Antibody designs against the copper chaperone CopZ

The surface that the antibody covers on CopZ, a bacterial copper chaperone, takes in one side of a helix, the loop that follows it and the neighboring strands. The binder is an Fv with two chains, VH and VL, and numbering is sequential along each chain shown. Every structure and outcome here is a computed prediction, untested by experiment.

The target sequence is MEKVKLNVKGMSCQHCVKAVESALEAIDGVSSVKVKLSSGTAVVLYDGAKTNVGALKAAINAQGYQAE

The starting design is VH: QVQLVQSGAELKKPGSSVKVSCKASGYIDEFFQINWVKQAPGQGLEWIGRIYLDDGHTHYNQDFKDKATLTVDKSTNTAYMELSSLRSEDTAVYYCARTEHRALFDWGQGTLVTVSS VL: DIQMTQSPSTLSASVGDRVTITCKASENIGSKLSWYQQKPGKAPKLLIYGGSNLHTGVPSRFSGSGSGTDFTLTISSLQPDDFATYYCGQAKRLPYTFGQGTKVEVK

Backbone model:
Amino acid sequence: MEKVKLNVKGMSCQHCVKAVESALEAIDGVSSVKVKLSSGTAVVLYDGAKTNVGALKAAINAQGYQAE
Amino acid sequence: QVQLVQSGAELKKPGSSVKVSCKASGYIDEFFQINWVKQAPGQGLEWIGRIYLDDGHTHYNQDFKDKATLTVDKSTNTAYMELSSLRSEDTAVYYCARTEHRALFDWGQGTLVTVSS
Amino acid sequence: DIQMTQSPSTLSASVGDRVTITCKASENIGSKLSWYQQKPGKAPKLLIYGGSNLHTGVPSRFSGSGSGTDFTLTISSLQPDDFATYYCGQAKRLPYTFGQGTKVEVK
């Protein structure tokens, strides 16, 4: 399992948090997700054999937020 | 290893409310989330919602958003579920359970809530 | 919401039988499927996660297979301890949902 902390721009409410968490949780290989609105971050525990940071960022971007 | 211990059985009248507790012990990290699951007598399992232990943010099943309120007390590692405006169909065993690997790995022992006039 | 359909609802079996329970999702859930065992008066107990991963302490006679929409729980040789109700559950997206259960009872 690998762990990454992503900066997520554009989240303004708890609805945004729920959307980002749901999108990341749907990715095959993602074990745990924690999104914090106050810090604008997403922490993800994932299986590097099944997914990667690029795919995690793409999922966040698809929800309309910028992942760094 | 994680243990979840729930509060005891409750007998309530229609129209009242109840608050069920779920105390977590063992290894608790930033991903630690408590799910609540309803099982009415003789019925299957129905997910109510989940709450993160460290900051208390929640996700609700839309069917329960006006029935259940989830909170946490981080200082005691305890999650709470309050059921409001109790009716006979709220009679059920309520479980708390911890998510790991996208499954419910650790379960509390269940809390029977009985609503009768 | 993702609907989970289990079959059969009830299954009569004898010790030593090979038991197969199926679970069908209303949409593709990848491998985000788990299996639970529940005995009367007890909390559910996780058996299988991720479609096929055996949870720690679960006997090797239990196995899970499938991906996408069709999943199977197999008990290779039923033991007396295995008479129980079994549920599948999906965690692809919220709300999490469960099958209606399969009761495995003594023939």

In the starting model, VH E30 and F31 lie over the target's strands, VH CDR-H2 spans the helix and the strand beside it, and VL meets the loop. Each design is made from the running best and compared with it, beginning with this one.

If I introduce VH H101->E, does predicted binding go down? No, it holds about steady. The histidine in CDR-H3 only grazes CopZ M1 and S31, while the glutamate forms a hydrogen bond to S31. That bond brings no evident advantage, and the starting design remains the running best.

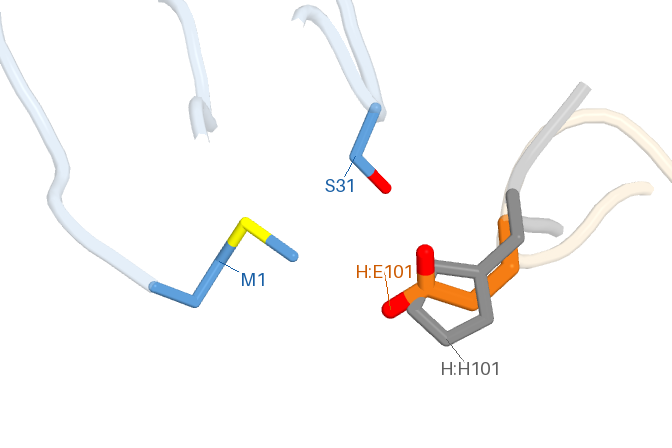
VH H101->E is shown near CopZ M1 and S31, with the old side chain gray, the new one orange and the target's residues blue. The close-ups each come from a single predicted structure, whose polar contacts are dashed; the description keeps to bonds found in a majority of the models.

Would VH Y52->D make a stronger or a weaker candidate for binding? Much stronger, the prediction says. The tyrosine in CDR-H2 rests against CopZ E21 and K34 and hydrogen-bonds to the backbone of V33. Aspartate trades these contacts for a salt bridge to K34, joining VH D54 and D55 around that lysine. Nearby, VH H57 shifts its packing from E21 and K34 to K18, VH H59 settles against E21, and VH H101 gains a hydrogen bond to S31. The new charge pair and these adjustments apparently outweigh placing an acid near the target's E21. This design becomes the running best.

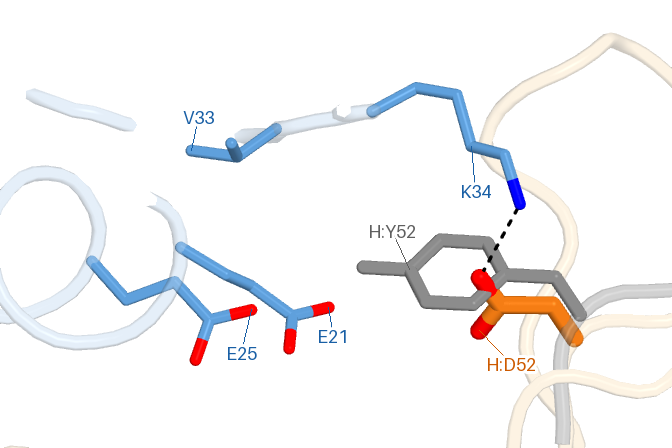
VH Y52->D is shown with CopZ E21, E25, V33 and K34.

Should I expect VH E100->K to leave binding intact, or change it? Leave it essentially intact. Neither side chain at this CDR-H3 position keeps in touch with the target, which probably explains why reversing the charge matters so little. E100 stays.

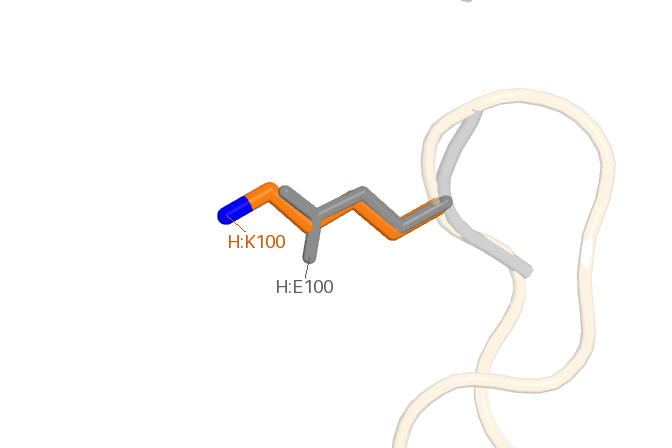
VH E100->K is shown with no target residue close enough to be drawn.

Is VH F31->H predicted to be a better binder, a worse one, or equivalent? A far worse one. The phenylalanine in CDR-H1 lies across CopZ K3, S32, V33, K34, V43 and L45, a patch on the strands offering aliphatic side chains and lysine stems. With histidine, the model cannot place the antibody reliably. A smaller, more polar ring seems a poor cover for this greasy surface, and F31 is kept.

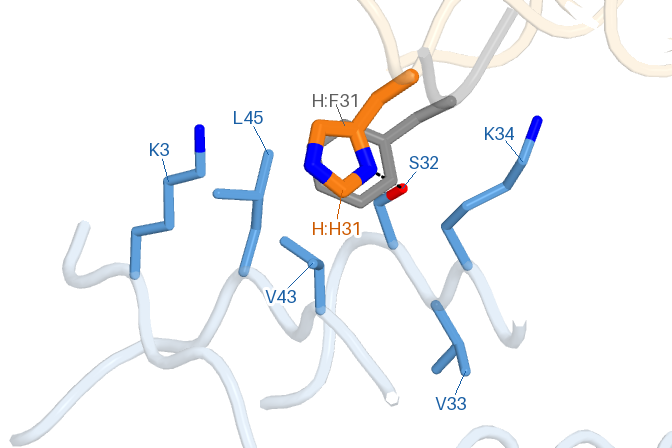
VH F31->H is shown with CopZ K3, S32, V33, K34, V43 and L45.

Consider VH R50->W. Does it raise, lower, or preserve predicted binding? It lowers it sharply. The arginine in CDR-H2 forms salt bridges to both E21 and E25, one turn apart on the target's helix. The tryptophan design has no dependable bound structure to inspect, but a bulky neutral ring presumably cannot replace a positive charge between two acids. R50 stays.

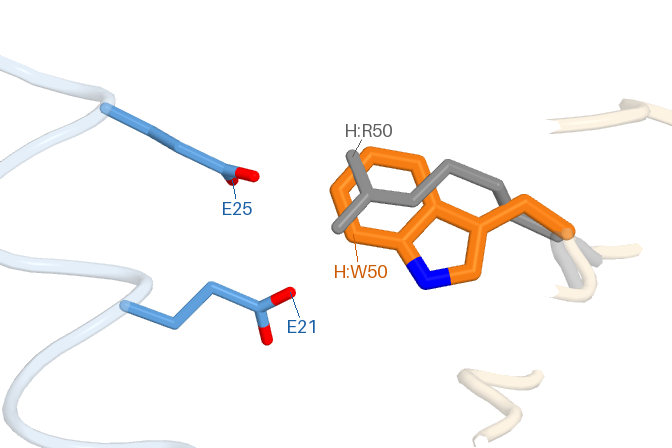
VH R50->W is shown with CopZ E21 and E25, with the variant laid onto the earlier design's pose.

If I introduce VH F31->A, does predicted binding go down? Yes, it drops steeply. Alanine removes the ring that covers the strand patch around CopZ V43 and L45, and the binding arrangement again becomes uncertain. Alanine is nonpolar but tiny, so together with the histidine result this suggests that the site needs both size and hydrophobicity. The running best is unchanged.

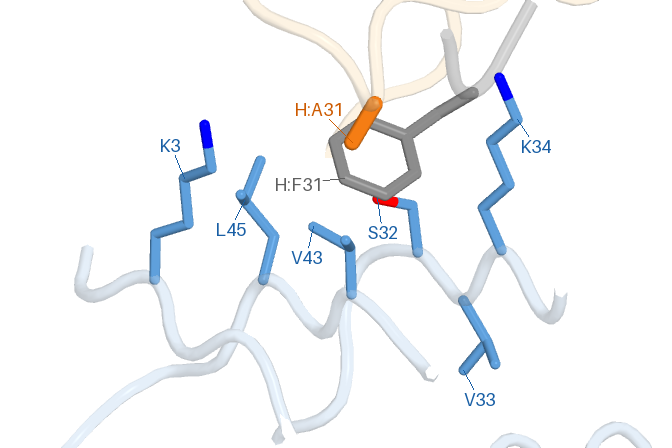
VH F31->A is shown with CopZ K3, S32, V33, K34, V43 and L45.

Would VH R102->Y be a stronger or a weaker candidate? Weaker, according to the model. The arginine in CDR-H3 leans on CopZ E25 and S31 and makes a salt bridge with E25. Tyrosine loses the bridge while extending its contacts to V30 and S32. Meanwhile, VL K32 loses its packing against A26 and its hydrogen bond to the backbone of I27. The rigid ring may disturb how VL sits on the target's loop, and the replacement is dropped.

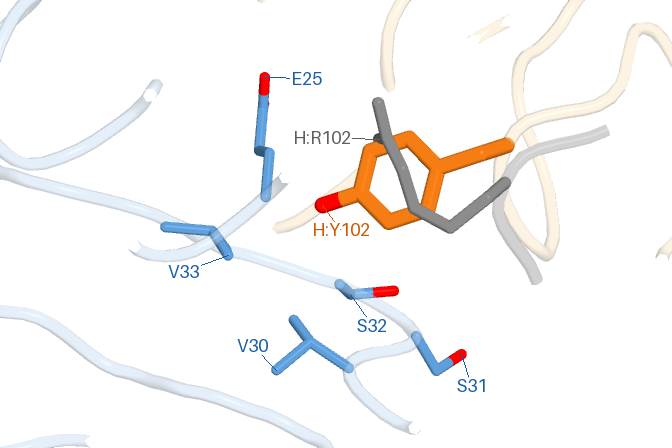
VH R102->Y is shown with CopZ E25, V30, S31, S32 and V33.

Should I expect VH D52->F together with VH D55->N to leave binding intact, or change it? Change it, much for the worse. Both aspartates form salt bridges to CopZ K34, and with both neutralized the model finds no convincing way to dock the pair of proteins. Stripping charge from around the lysine is a likely cause, though the new ring may also fit badly, and the two replacements cannot be judged separately. Both aspartates stay.

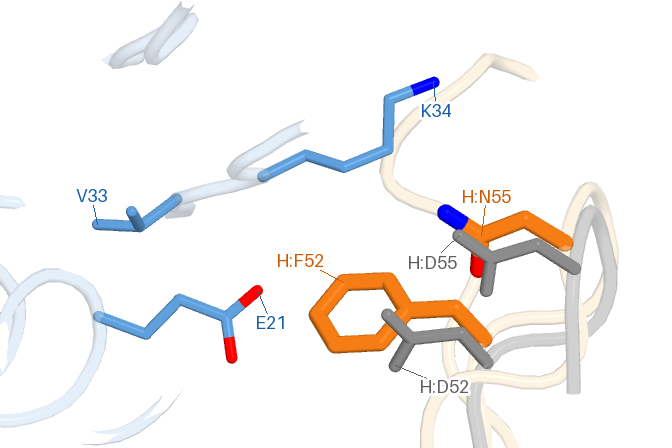
VH D52->F and VH D55->N are shown with CopZ E21, V33 and K34.

Evaluate VH D52->Y with VL N53->T: in the prediction, is it better, worse, or equivalent? Far worse. Tyrosine recovers its original contacts with CopZ E21, V33 and K34 but gives up the salt bridge to K34. VH R50 also loses its bridge to E21, and VH H57 and H59 lose packing against the helix. VL position 53, in CDR-L2, has no lasting target contact as either residue. Since the opposite exchange at VH 52 helped so much on its own, the returning tyrosine is the probable cause. Neither replacement is kept.

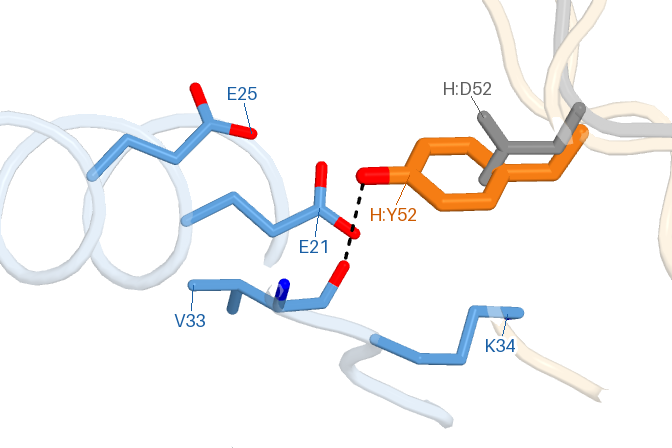
VH D52->Y is shown with CopZ E21, E25, V33 and K34.

Consider VH E30->H. Does it raise, lower, or preserve modelled binding? It lowers it greatly. The glutamate in CDR-H1 pairs with CopZ K3, whereas histidine merely brushes K34. VH F31 loses its contact with K3 too, suggesting that the salt bridge also holds the lysine against the phenylalanine ring. E30 remains.

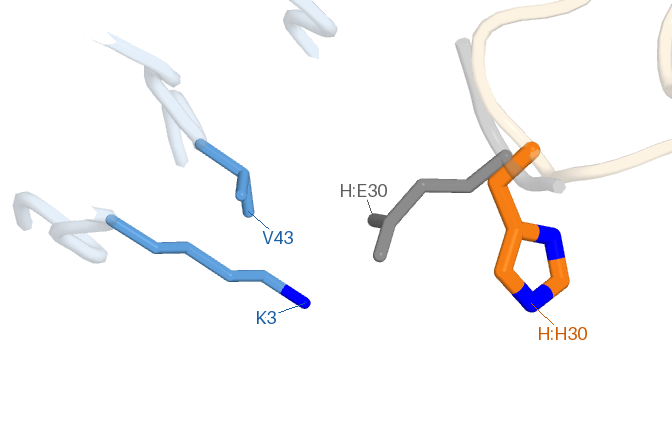
VH E30->H is shown with CopZ K3 and V43.

If I introduce VH R102->M, does predicted binding go down? No, it goes up. Methionine keeps the arginine's packing against CopZ E25 and S31 without its salt bridge. VL S31 gains a hydrogen bond from its backbone to the target's D28, and VL K92 gains one to the backbone of A26. Tyrosine and methionine both remove the charge, yet they fare oppositely, so shape looks more important here: a slim, flexible side chain may let VL settle against the loop. This design is the new running best.

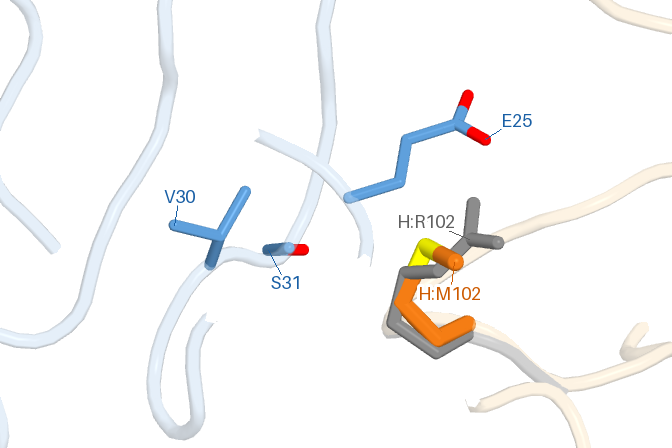
VH R102->M is shown with CopZ E25, V30 and S31.

With M102 in place, would VH R50->W be a stronger or a weaker candidate? Much weaker, the model indicates. The arginine's salt bridges to CopZ E21 and E25 are removed, and once more no trustworthy complex emerges. The same result in two backgrounds supports a need for positive charge here, although tryptophan's bulk could contribute. R50 is retained.

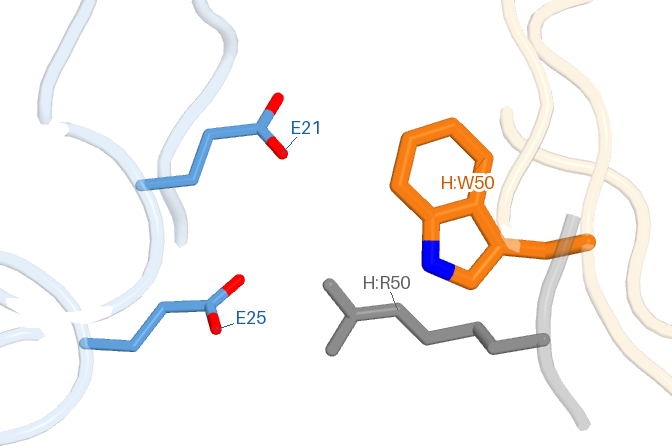
VH R50->W, in the design carrying M102, is shown with CopZ E21 and E25.

Should I expect VL K32->Q to leave binding intact, or change it? Leave it about intact. The lysine in CDR-L1 hydrogen-bonds to the backbone of CopZ E25, I27 and V30, where the helix ends, and rests against A26. Glutamine keeps the E25 bond and the A26 contact, while VH H101 gains packing against S31. A neutral hydrogen-bond donor seems adequate, but with no gain, K32 stays.

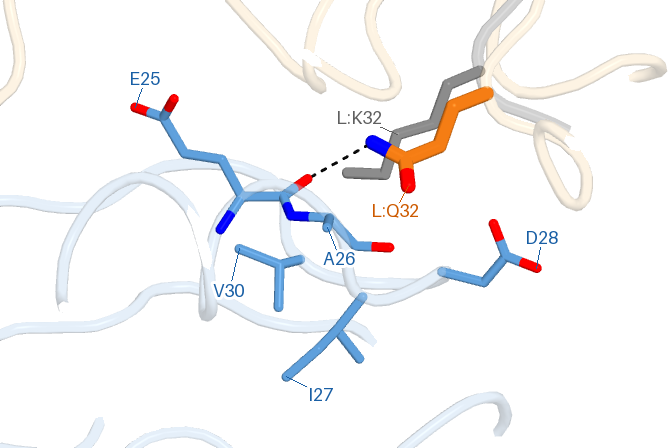
VL K32->Q is shown with CopZ E25, A26, I27, D28 and V30.

Is VH Q33->K with VH D54->E a better, worse, or equivalent binder in the model? About equivalent. The glutamine in CDR-H1 only skims CopZ E21, E25 and V33, and lysine makes a hydrogen bond to the V33 backbone. Glutamate at 54 preserves the salt bridge to K34. VH D52 is no longer close to E21, but VH H57 loses its hydrogen bond to that residue and VH H59 its packing there. Gains and losses may cancel, and neither replacement is carried forward.

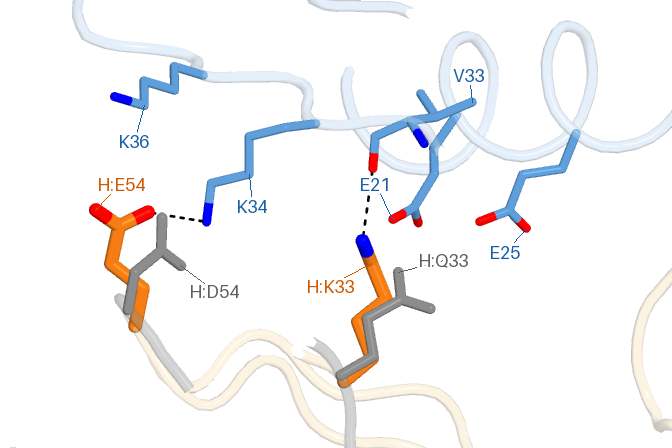
VH Q33->K and VH D54->E are shown with CopZ E21, E25, V33, K34 and K36.

Consider VH H59->W. Does it raise, lower, or preserve predicted binding? It lowers it by a wide margin. The histidine in CDR-H2 sits against CopZ K18 and E21 and hydrogen-bonds to E21. Tryptophan keeps the E21 contacts but loses K18, and E21 loses both its salt bridge with VH R50 and its hydrogen bond with VH H57. The larger ring seems to disrupt the network around this glutamate, and a new bond from the VH E30 backbone to K34 does not compensate. H59 stays.

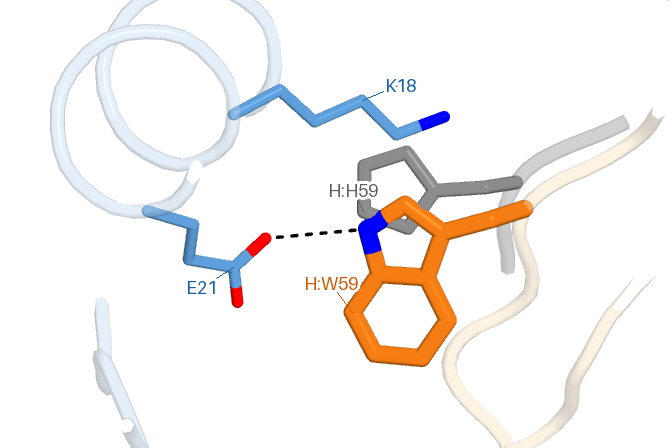
VH H59->W is shown with CopZ K18 and E21.

If I introduce VH D55->Q and VH H101->R, does predicted binding go down? Yes, it drops. Glutamine still touches CopZ K34 but cannot form the aspartate's salt bridge. H101 in the running best hydrogen-bonds to the target's S31 through both backbone and side chain, whereas arginine makes only glancing contact with M1 and S31. VH H57 also loses its contacts with K18 and E21. Either replacement, or both, could be responsible, and neither is kept.

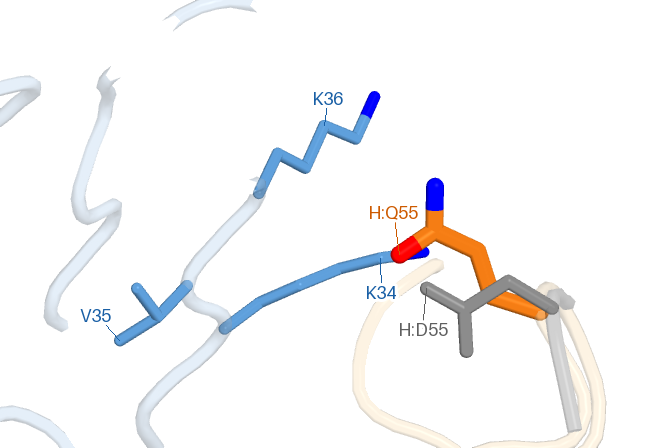
VH D55->Q is shown with CopZ K34, V35 and K36.

Would VL S31->T be a stronger or a weaker candidate? Neither; the predictions are about level. Both residues at this CDR-L1 position hydrogen-bond to CopZ D28 through backbone and side chain. Threonine retains the hydroxyl, and its extra methyl appears to add little. Serine stays.

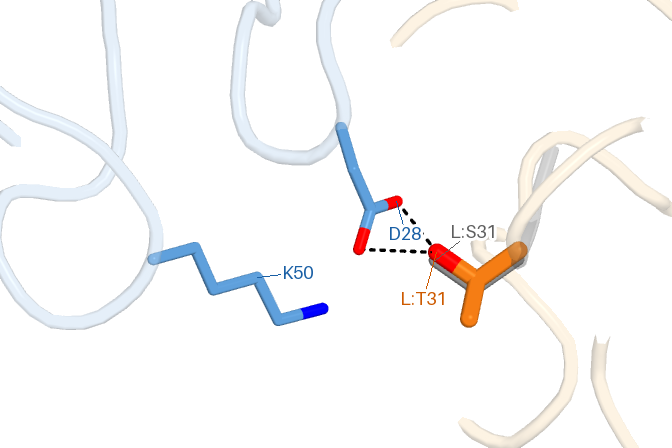
VL S31->T is shown with CopZ D28 and K50.

Should I expect VH H57->L with VL G30->V to leave binding intact, or change it? Change it, for the better. Leucine in CDR-H2 keeps the histidine's packing against CopZ K18 but loses its hydrogen bond to E21. Valine in CDR-L1 rests against the target's D28, which glycine scarcely reaches. VH D54 gains packing against K34, while VH H59 loses packing against E21, and the hydrogen bonds from the VL S31 backbone and VL K92 disappear. Added nonpolar contact may outweigh these losses, but the contacts do not settle the matter, and neither replacement can be credited alone. Both enter the running best.

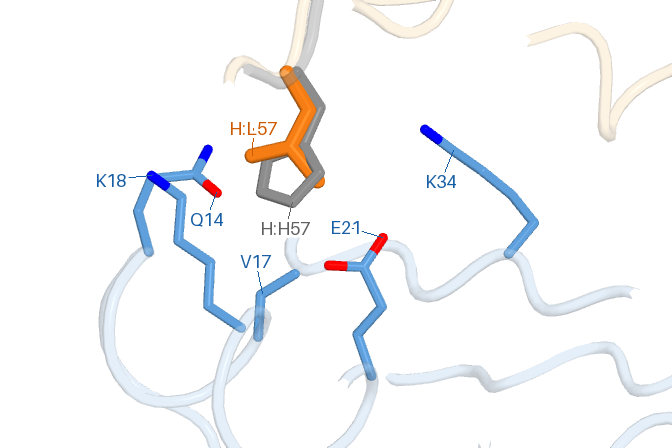
VH H57->L is shown with CopZ Q14, V17, K18, E21 and K34.

This design is the best overall. It carries VH Y52->D, H57->L and R102->M with VL G30->V, has a confidently modelled interface, and is predicted to bind far better than the start.

Its sequence is VH: QVQLVQSGAELKKPGSSVKVSCKASGYIDEFFQINWVKQAPGQGLEWIGRIDLDDGLTHYNQDFKDKATLTVDKSTNTAYMELSSLRSEDTAVYYCARTEHMALFDWGQGTLVTVSS VL: DIQMTQSPSTLSASVGDRVTITCKASENIVSKLSWYQQKPGKAPKLLIYGGSNLHTGVPSRFSGSGSGTDFTLTISSLQPDDFATYYCGQAKRLPYTFGQGTKVEVK

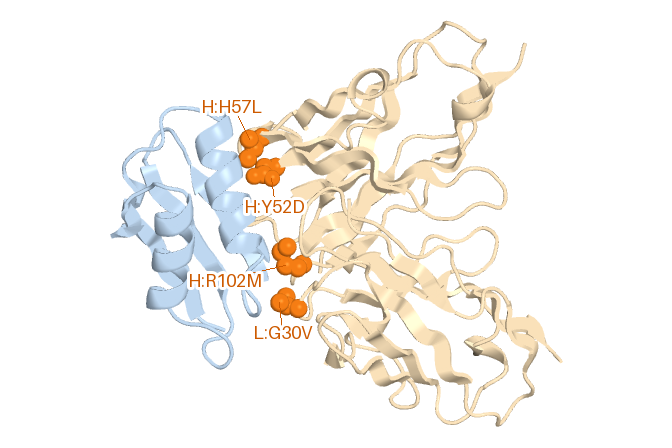
The whole final complex is shown with CopZ pale blue, the binder pale orange and the side chains that differ from the start as orange spheres.

On the target's strands, the predictions favor a large hydrophobic ring at VH 31 over V43 and L45, an acid at VH 30 facing K3, and acids at VH 52, 54 and 55 around K34, with the clearest evidence for VH 52. On the helix, they favor arginine at VH 50 between E21 and E25, a modestly sized histidine at VH 59 beside K18 and E21, and flexible methionine at VH 102 against E25 and S31. Leucine at VH 57 and valine at VL 30 are favored as a pair. The target's loop accepts serine or threonine at VL 31 and lysine or glutamine at VL 32, and VH 100 tolerates either charge.

The predictions weigh against shrinking VH F31 or making it polar, removing the acid opposite K3, and thinning the acidic cluster around K34. They also disfavor the bulky aromatic side chains tried at VH 50, 52, 59 and 102, even where such a ring touches more of the target.